The target was the major sperm protein of Caenorhabditis: MEKSEDGVKTVPLQQTVSDSQLSERADVDLSVDPEEALFPPVGAGKSDHMVVNYTKFRLALKAKCSNNGVFRVDPVFQIIEPNKCKNVTISRSPGGVIKKNDKVLLMYAPCDEKMTDVKAFFKELDLKSKDGQKYVKIPIGVESGQKKVNLDR

The starting nanobody, numbered sequentially along its chain, was: QVQLQESGGGLVQPGGSLRLSCAASGRTGIMISSSWFRQAPGKEREFVAVAKWSIGITFYADSVQGRFTVSRDDAKNTVYLQMNSLKPEDTAVYYCAIKFEYGGGRRITYWGQGTQVTVSA

Structure prediction before any mutation:
Amino acid sequence: MEKSEDGVKTVPLQQTVSDSQLSERADVDLSVDPEEALFPPVGAGKSDHMVVNYTKFRLALKAKCSNNGVFRVDPVFQIIEPNKCKNVTISRSPGGVIKKNDKVLLMYAPCDEKMTDVKAFFKELDLKSKDGQKYVKIPIGVESGQKKVNLDR
Amino acid sequence: QVQLQESGGGLVQPGGSLRLSCAASGRTGIMISSSWFRQAPGKEREFVAVAKWSIGITFYADSVQGRFTVSRDDAKNTVYLQMNSLKPEDTAVYYCAIKFEYGGGRRITYWGQGTQVTVSA
């Protein structure tokens, strides 16, 4: 039991990142970094994301985009071996408008060592069941350059 | 705005140890996670270790489990990778990455430029 000799009030608690900002989840099969795809307010652009497979399983990946008219994802299909990293590039077309809920989903599932046709793999998987498929979401948004408005623009 | 500097790499014999350091300078925020990756010539970059400081979880690649340990010194914004029982297949350039959180919940990951580790008889 700790007591102050002078009866002073307790020391204020400081809030740690781990207590109030637990935005990282404990369940991690894949990680994506950057976690969001941010683009300038206007114009074409590319956003590169590193995907890490933390599991001991070979994972098949399929990228889905909420707005195919504006965004392209490369590659759409790939395989990530256990503990390996792969790149995903999200490209924005020159005249494209970013909508509030634009996103890319990286669908993934374990696959065996002999599977090589990822597109066929997901085609078959989608026919069997879509409700059990796991994914990681990459929100798409606009860079926060709001620190300021360019006075000289 | 943040620079990461790795150090501690070098040449070591099999069975030896090295400790890598990754020091952050500049406009750092709250360190919420730290990661180590490696890339051998002609190979894809692979995950080595991650510590998610904000939730107290650490993951290691199977190939290094039990031999490598991630730690940090919060006061110095420095992350460490202790590598014991080194093997020739651990030879690679090692990269650190640190994710900082800033006001408003904004998160940014910075990368170092890498430090060479060579394990050779």

None of these binders was made or assayed, so every structure and binding effect is a prediction.

## Variant 1: positions 32 and 33

The replacements p.Ile32Leu and p.Ser33Leu changed neighbouring CDR1 residues, neither in steady contact with the target. Predicted binding showed a large regression from the starting design, which remained the baseline. The variant could not be placed reliably on the target. Since neither old residue had a contact to lose, an altered loop shape is one possible cause.

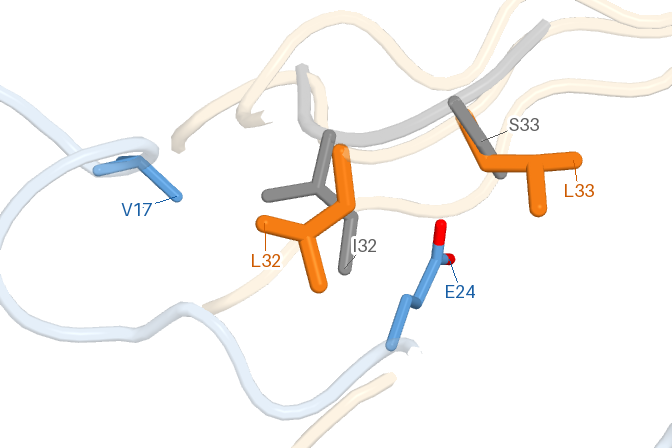
Binder p.Ile32Leu and p.Ser33Leu are shown with target Val17 and Glu24, with old side chains gray, new ones orange and target residues blue. The close-ups each come from a single predicted structure, whose polar contacts are dashed; the discussion ignores those that don't recur across predictions.

## Variant 2: positions 33 and 105

Here p.Ser33Thr in CDR1 was paired with p.Gly105Leu in CDR3, again at sites without a steady target partner. The pair was predicted to strongly disfavor binding and was dropped. No trustworthy pose emerged. Branching at position 33 or the loss of a flexible glycine might have strained the loops, but the contacts offer no explanation.

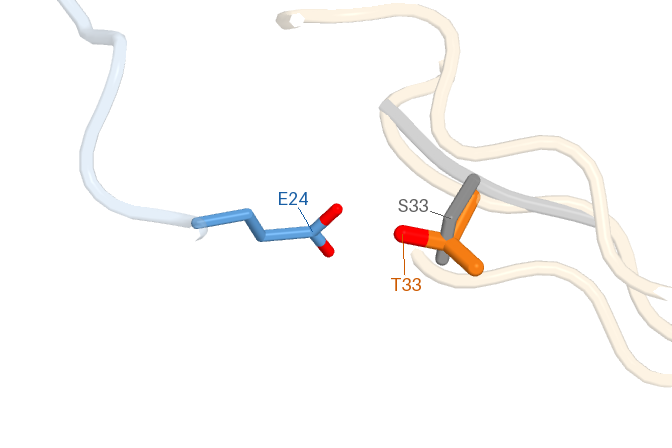
Binder p.Ser33Thr is shown with target Glu24.

## Variant 3: positions 33, 54 and 109

This variant combined p.Ser33Val in CDR1, p.Ser54Ala in CDR2 and p.Thr109Ser in CDR3. Only Thr109 had engaged the target, both hydrogen bonding to Asp33 and resting against it. The modelled affinity came out lower than that of the baseline, which was kept. In a different pose, Ser109 retained the hydrogen bond without the packing, while Val33 and Ala54 found no lasting partners. Threonine's missing methyl group may have mattered, though it was not tested alone.

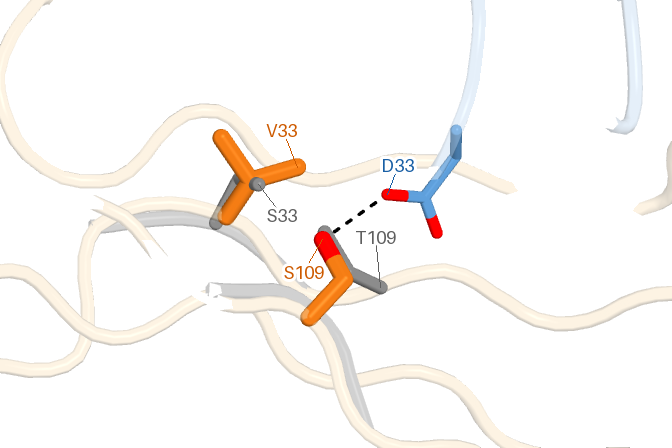
Binder p.Thr109Ser and p.Ser33Val are shown with target Asp33.

## Variant 4: positions 59 and 109

Next came p.Phe59Tyr, where the CDR2 phenylalanine lay against target Val28, and p.Thr109Arg, where the threonine held target Asp33. The predicted call was reduced binding, and neither was retained. Tyr59 still met Val28, and Arg109 packed and formed a salt bridge with Asp33. The pose shifted, pairing binder Lys99 with target Asp27 and bringing binder Trp111 against Asp33. These apparently favorable contacts do not explain the decline.

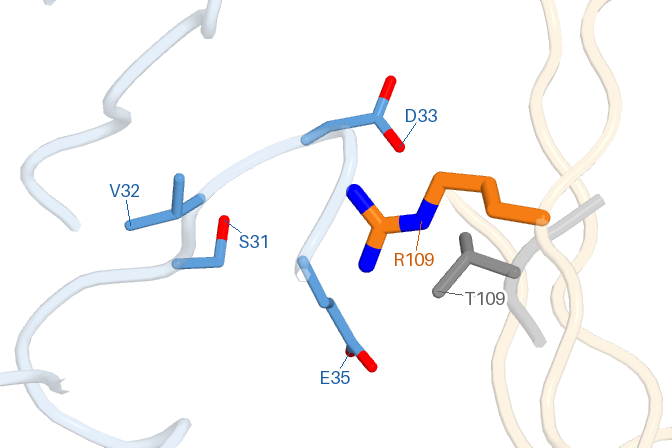
Binder p.Thr109Arg is shown with target Ser31, Val32, Asp33 and Glu35.

## Variant 5: positions 57, 59 and 107

CDR2 received p.Ile57Asn and p.Phe59Leu, and CDR3 received p.Arg107Asn. Ile57 had no steady partner, Phe59 leaned on target Val28, and Arg107 grazed target Glu35. Under these replacements the computed affinity moved downward, so the baseline stood. In the shifted pose Asn57 reached target Glu24, but Leu59 and Asn107 held nothing consistently. The new contact perhaps failed to make up for losing an aromatic ring and a positive charge near an acidic surface.

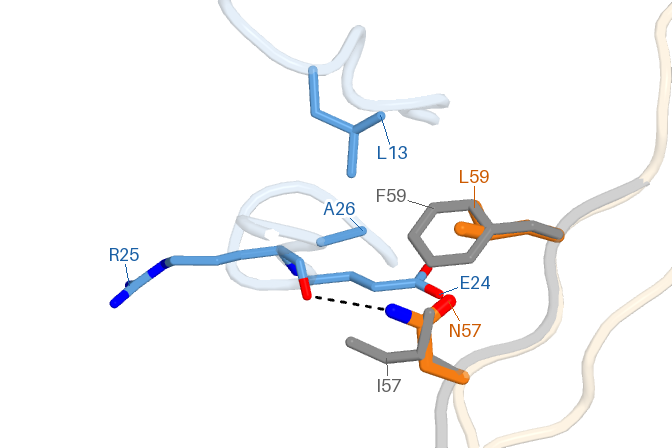
Binder p.Phe59Leu and p.Ile57Asn are shown with target Leu13, Glu24, Arg25 and Ala26.

## Variant 6: positions 27 and 50

The replacement p.Arg27Leu altered a CDR1 residue with no stable target contact, while p.Val50Glu altered a CDR2 residue lying against target Tyr54. The predicted effect was stronger binding, and both entered the baseline. The pose shifted, and Glu50 added a hydrogen bond to Tyr54 while preserving the packing. A carboxylate suits a tyrosine hydroxyl, which plausibly explains the gain, although Leu27, still without a partner, could have helped indirectly.

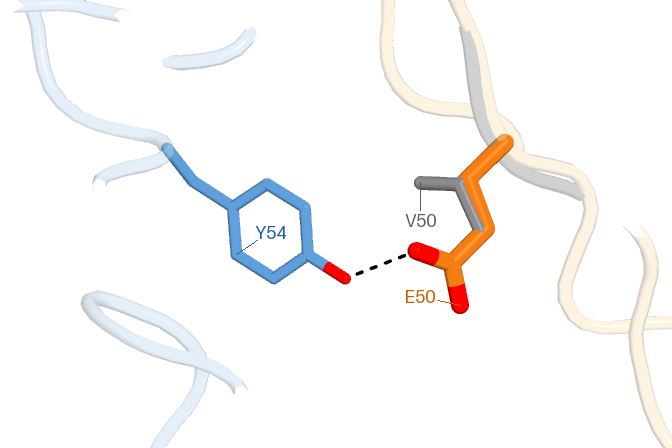
Binder p.Val50Glu is shown with target Tyr54.

## Variant 7: positions 55, 99 and 107

This variant carried p.Ile55Leu in CDR2 with p.Lys99Tyr and p.Arg107Ala in CDR3. In the new baseline, Ile55 brushed target Arg25, Lys99 formed salt bridges with target Asp33 and Glu35, and Arg107 also paired with Glu35. The prediction was a severe regression, and the set was discarded. No dependable pose was found, probably because two positive charges facing the target's acidic patch had gone at once.

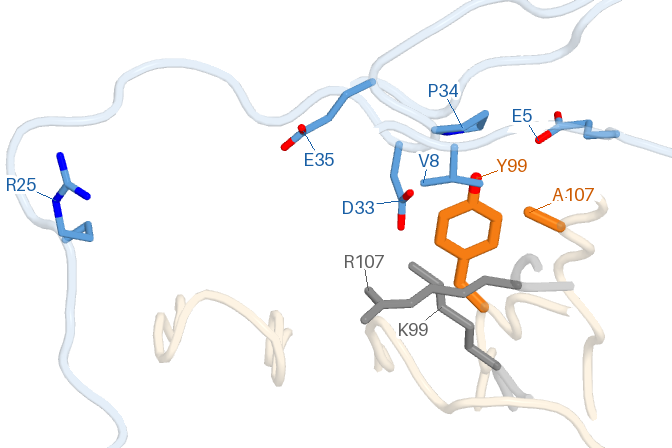
Binder p.Lys99Tyr and p.Arg107Ala are shown with target residues including Asp33, Pro34 and Glu35.

## Variant 8: positions 50, 55 and 99

The replacements were p.Glu50Asp, p.Ile55Leu and p.Lys99Ile. On the target, Glu50 had bonded to Tyr54, Ile55 had skimmed Arg25, and Lys99 had bridged Asp33 and Glu35. Together they heavily disfavored modelled binding, leaving the baseline unchanged. The binder's placement became uncertain. Isoleucine cannot form salt bridges and aspartate has less reach than glutamate, so either could have contributed.

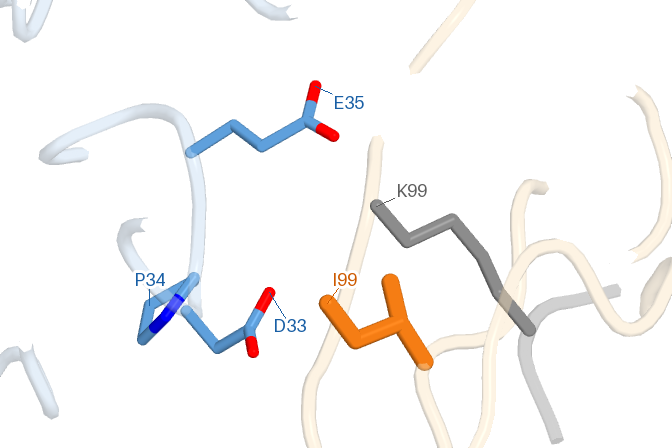
Binder p.Lys99Ile is shown with target Asp33, Pro34 and Glu35.

## Variant 9: positions 34, 59 and 107

Here p.Ser34Ala in CDR1 joined p.Phe59Tyr and p.Arg107Lys. Ser34 had no regular partner, Phe59 rested on target Val28, and Arg107 paired with target Glu35. The predicted affinity was higher than the baseline's, and all three were carried forward.

Ala34 and Lys107 made no steady contact, but the pose shifted and Tyr59 settled against target Arg25 and Asp27. Binder Glu50 traded its hydrogen bond to target Tyr54 for a salt bridge with Arg25. In the binder's framework, Arg45 gained packing and a backbone hydrogen bond with target Cys85, while Phe47 left target Val52 and Ala61 left target Asn83. The benefit probably came from this broader reseating. Tyr59 had stayed on Val28 in variant 4, so its role seems to depend on the surrounding sequence.

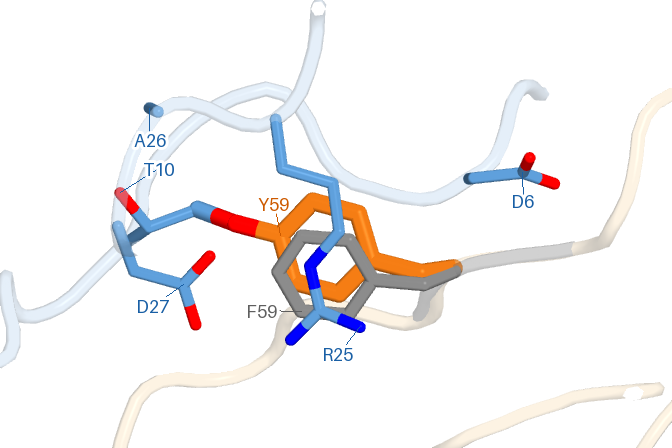
Binder p.Phe59Tyr is shown with target residues including Arg25, Ala26 and Asp27.

## Variant 10: positions 55 and 109

The next pair was p.Ile55Arg and p.Thr109Ala. Ile55 now lacked a steady contact, whereas Thr109 still packed and hydrogen bonded with target Asp33. The prediction called for greatly reduced binding, and the pair was set aside. There was no reliable pose to inspect. Alanine lacks the hydroxyl that suits Asp33, a plausible cause, though the added arginine may share the blame.

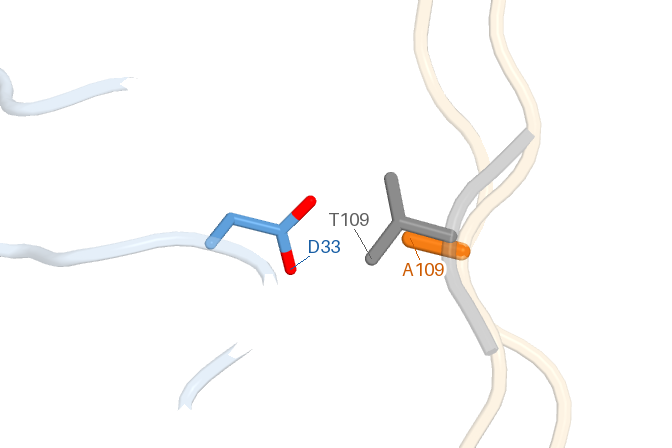
Binder p.Thr109Ala is shown with target Asp33.

## Variant 11: positions 50 and 52

In CDR2, p.Glu50Ile and p.Lys52Leu exchanged charged residues for hydrophobic ones. Glu50 had paired with target Arg25 and Lys52 with target Asp27, each also lying near the other's like-charged partner. Under these replacements the expected affinity fell steeply, and the baseline was kept. No convincing binding mode remained, suggesting that this target loop needs complementary charges opposite it.

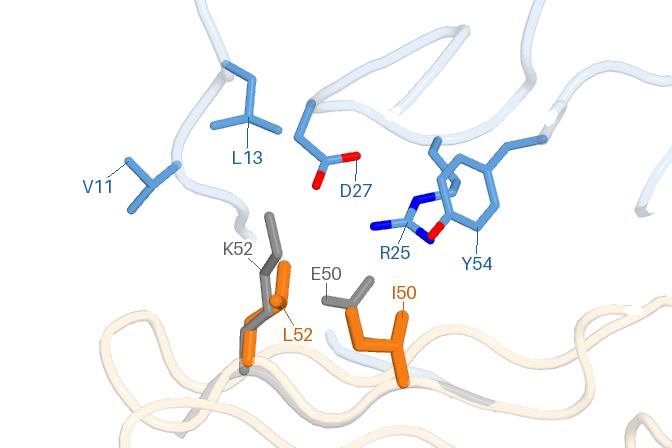
Binder p.Lys52Leu and p.Glu50Ile are shown with target residues including Arg25, Asp27 and Tyr54.

## Variant 12: positions 31 and 53

The replacements p.Met31Leu in CDR1 and p.Trp53Tyr in CDR2 involved residues with no persistent target contact. The computed effect was stronger binding, so both joined the baseline. Neither new side chain engaged the target steadily, but the pose shifted and binder Lys52 gained packing against target Asp27. A smaller ring next door may have let the lysine settle, although the two replacements cannot be separated.

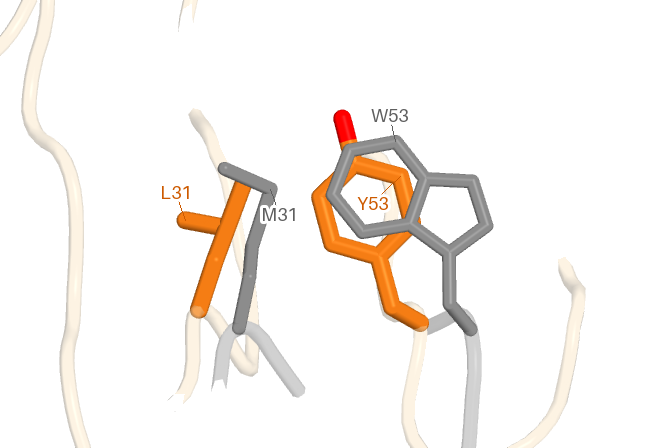
Binder p.Met31Leu and p.Trp53Tyr are shown, with no target residue near enough to draw.

## Variant 13: positions 50 and 109

This variant combined p.Glu50Val, at the salt bridge to target Arg25, with p.Thr109Ser, at the contact with target Asp33. Its modelled affinity was far lower than the baseline's, and it was dropped. Ser109 kept only the hydrogen bond. As the pose shifted, binder Val50 and Lys52 met target Tyr54, and binder Phe47 returned to target Val52. Packing was lost between Lys52 and target Asp27, and between binder Arg45 and target Cys85. Both the missing charge and the looser fit at Asp33 may have contributed.

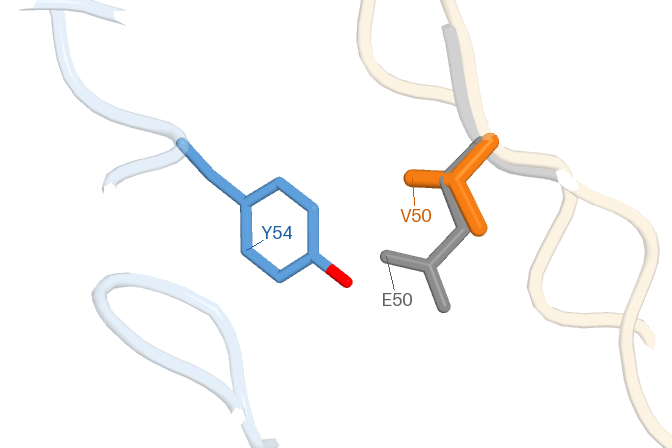
Binder p.Glu50Val is shown with target Tyr54.

## Variant 14: positions 59 and 109

Here p.Tyr59Phe accompanied p.Thr109Ser. Tyr59 had lain against target Arg25 and hydrogen bonded to the backbone of target Ala26, while Thr109 held target Asp33. The predicted verdict was sharply reduced binding, so the baseline stayed. Phe59 moved onto target Val28 and Tyr54, and Ser109 again bonded without packing. In the shifted pose, binder Glu50 gave up Arg25 for a hydrogen bond to Tyr54. The hydroxyl of Tyr59 may therefore help hold CDR2 against the Arg25 loop.

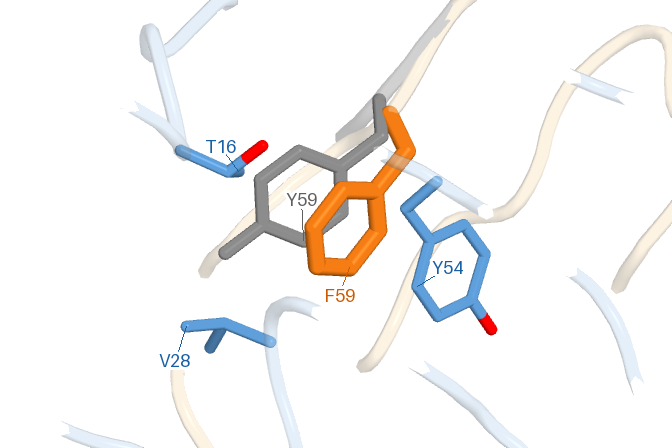
Binder p.Tyr59Phe is shown with target Thr16, Val28 and Tyr54.

## Variant 15: positions 109 and 110

CDR3 received p.Thr109Lys and p.Tyr110Lys, where Thr109 had bonded to target Asp33 and Tyr110 had only grazed target Asp152. This was a large predicted regression, and neither replacement was kept. The binder could not be positioned with confidence. Although lysines would seem to suit two aspartates, side-chain fit may matter more here than charge.

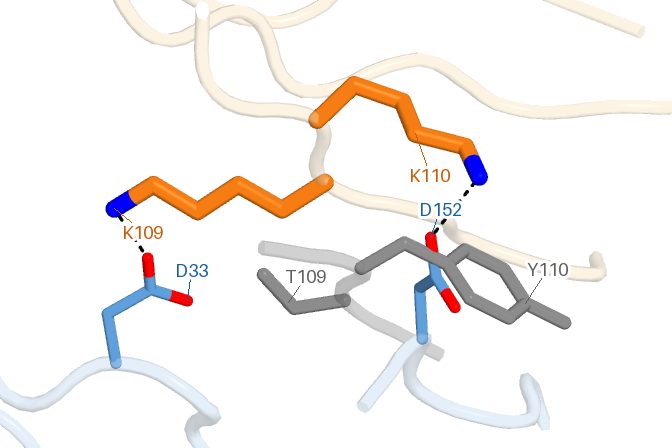
Binder p.Thr109Lys and p.Tyr110Lys are shown with target Asp33 and Asp152.

## Variant 16: positions 28 and 59

The replacement p.Thr28Val changed a CDR1 residue without a steady partner, and p.Tyr59Trp changed the ring engaging target Arg25 and Ala26. The pair strongly disfavored binding in the prediction and was not adopted. The new valine made no lasting contact, while Trp59 lay on target Val28 and Tyr54. The pose shifted, and binder Lys52 lost its salt bridge and packing with target Asp27. The larger ring apparently could not reproduce tyrosine's bond to the target backbone.

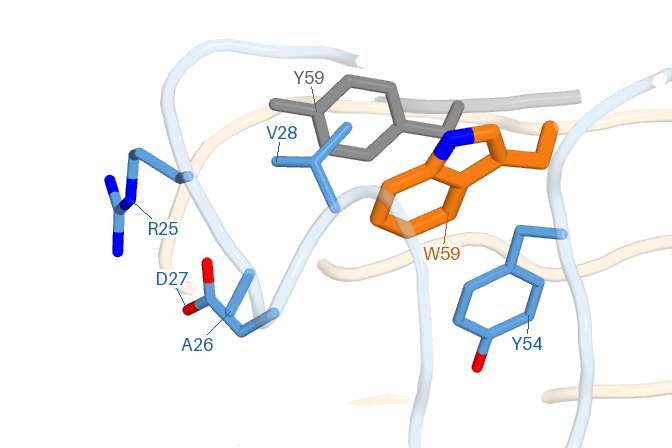
Binder p.Tyr59Trp is shown with target Arg25, Ala26, Asp27, Val28 and Tyr54.

## Variant 17: positions 50 and 59

Together, p.Glu50Val and p.Tyr59Phe restored two starting residues. Glu50 had paired with target Arg25, and Tyr59 had contacted both Arg25 and Ala26. With these replacements the computed affinity moved downward, and the baseline held. Both residues returned to target Tyr54 or its surroundings, with Phe59 also meeting target Val28, and binder Arg45 lost its hold on target Cys85. The binder seemed to slip toward its original seating. The decline was milder than in variants 13 and 14, hinting that p.Thr109Ser had carried a cost there.

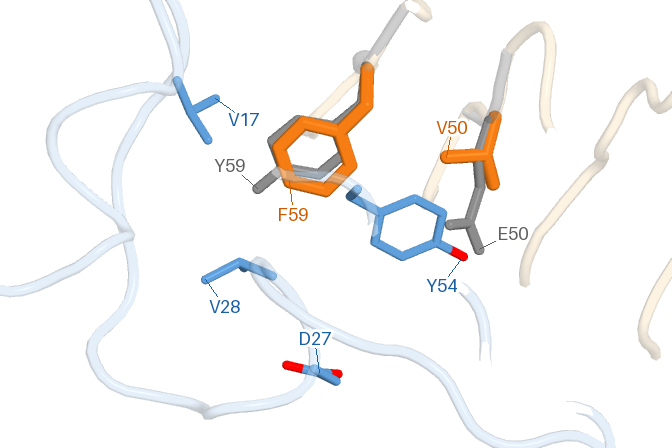
Binder p.Tyr59Phe and p.Glu50Val are shown with target Val17, Asp27, Val28 and Tyr54.

## Variant 18: positions 109 and 110

The replacements p.Thr109Asn and p.Tyr110Leu changed the threonine bonded to target Asp33 and the tyrosine brushing target Asp152. The expected effect was much weaker binding, and neither was kept. No credible pose resulted. Asparagine can donate a hydrogen bond but may not match threonine's shape, and losing the neighbouring ring could also have unsettled CDR3.

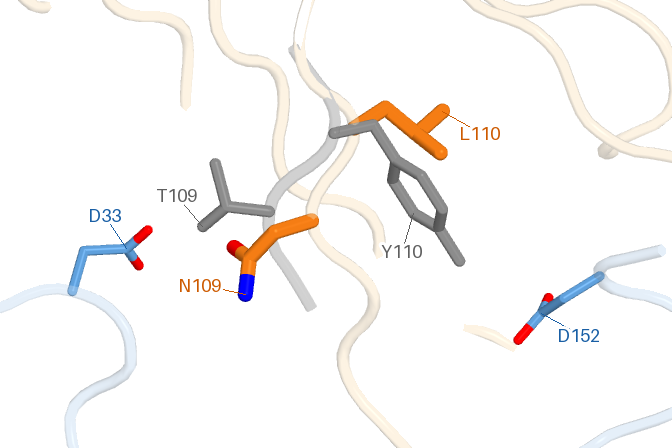
Binder p.Thr109Asn and p.Tyr110Leu are shown with target Asp33 and Asp152.

## The resulting design

The best design overall was variant 12: QVQLQESGGGLVQPGGSLRLSCAASGLTGILISASWFRQAPGKEREFVAEAKYSIGITYYADSVQGRFTVSRDDAKNTVYLQMNSLKPEDTAVYYCAIKFEYGGGRKITYWGQGTQVTVSA

It carried p.Arg27Leu, p.Met31Leu, p.Ser34Ala, p.Val50Glu, p.Trp53Tyr, p.Phe59Tyr and p.Arg107Lys. Its predicted binding was far better than that of the starting nanobody, and its interface was modelled with confidence.

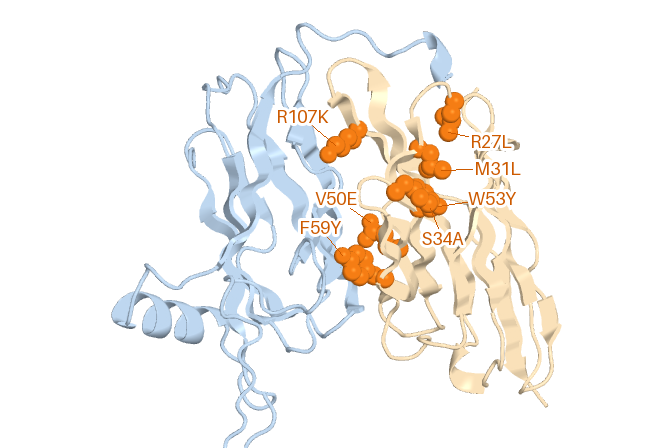
The whole final complex is shown with the target pale blue, the binder pale orange and side chains that differ from the start as orange spheres.

## What this target wants from a binder

The predictions favored a polar CDR2 against the target loop from Arg25 to Asp27. Binder Glu50 paired with Arg25, Lys52 paired with Asp27, and Tyr59 supplied both a ring against Arg25 and a hydrogen bond to the Ala26 backbone. In CDR3 they favored positive side chains at 99 and 107, both lysines bridging to target Glu35 in the final model, and a threonine at 109 to pack and hydrogen bond with target Asp33.

The binder's framework carried the rest, although it was never varied. Aromatic Phe37, Phe47 and Trp111 covered target Met50, Val52, Tyr54 and Cys85. Binder Glu44 and Glu46 paired with target Lys86 and Lys84, and the backbones of binder Arg45 and Phe47 bonded to those of target Cys85 and Asn83.

The predictions disfavored variants that swapped the charges at binder positions 50, 52 or 99 for uncharged side chains, replaced Tyr59 once it had engaged the loop, or changed Thr109 or Ser33. Because replacements always came in groups, these preferences remain inferences from combinations.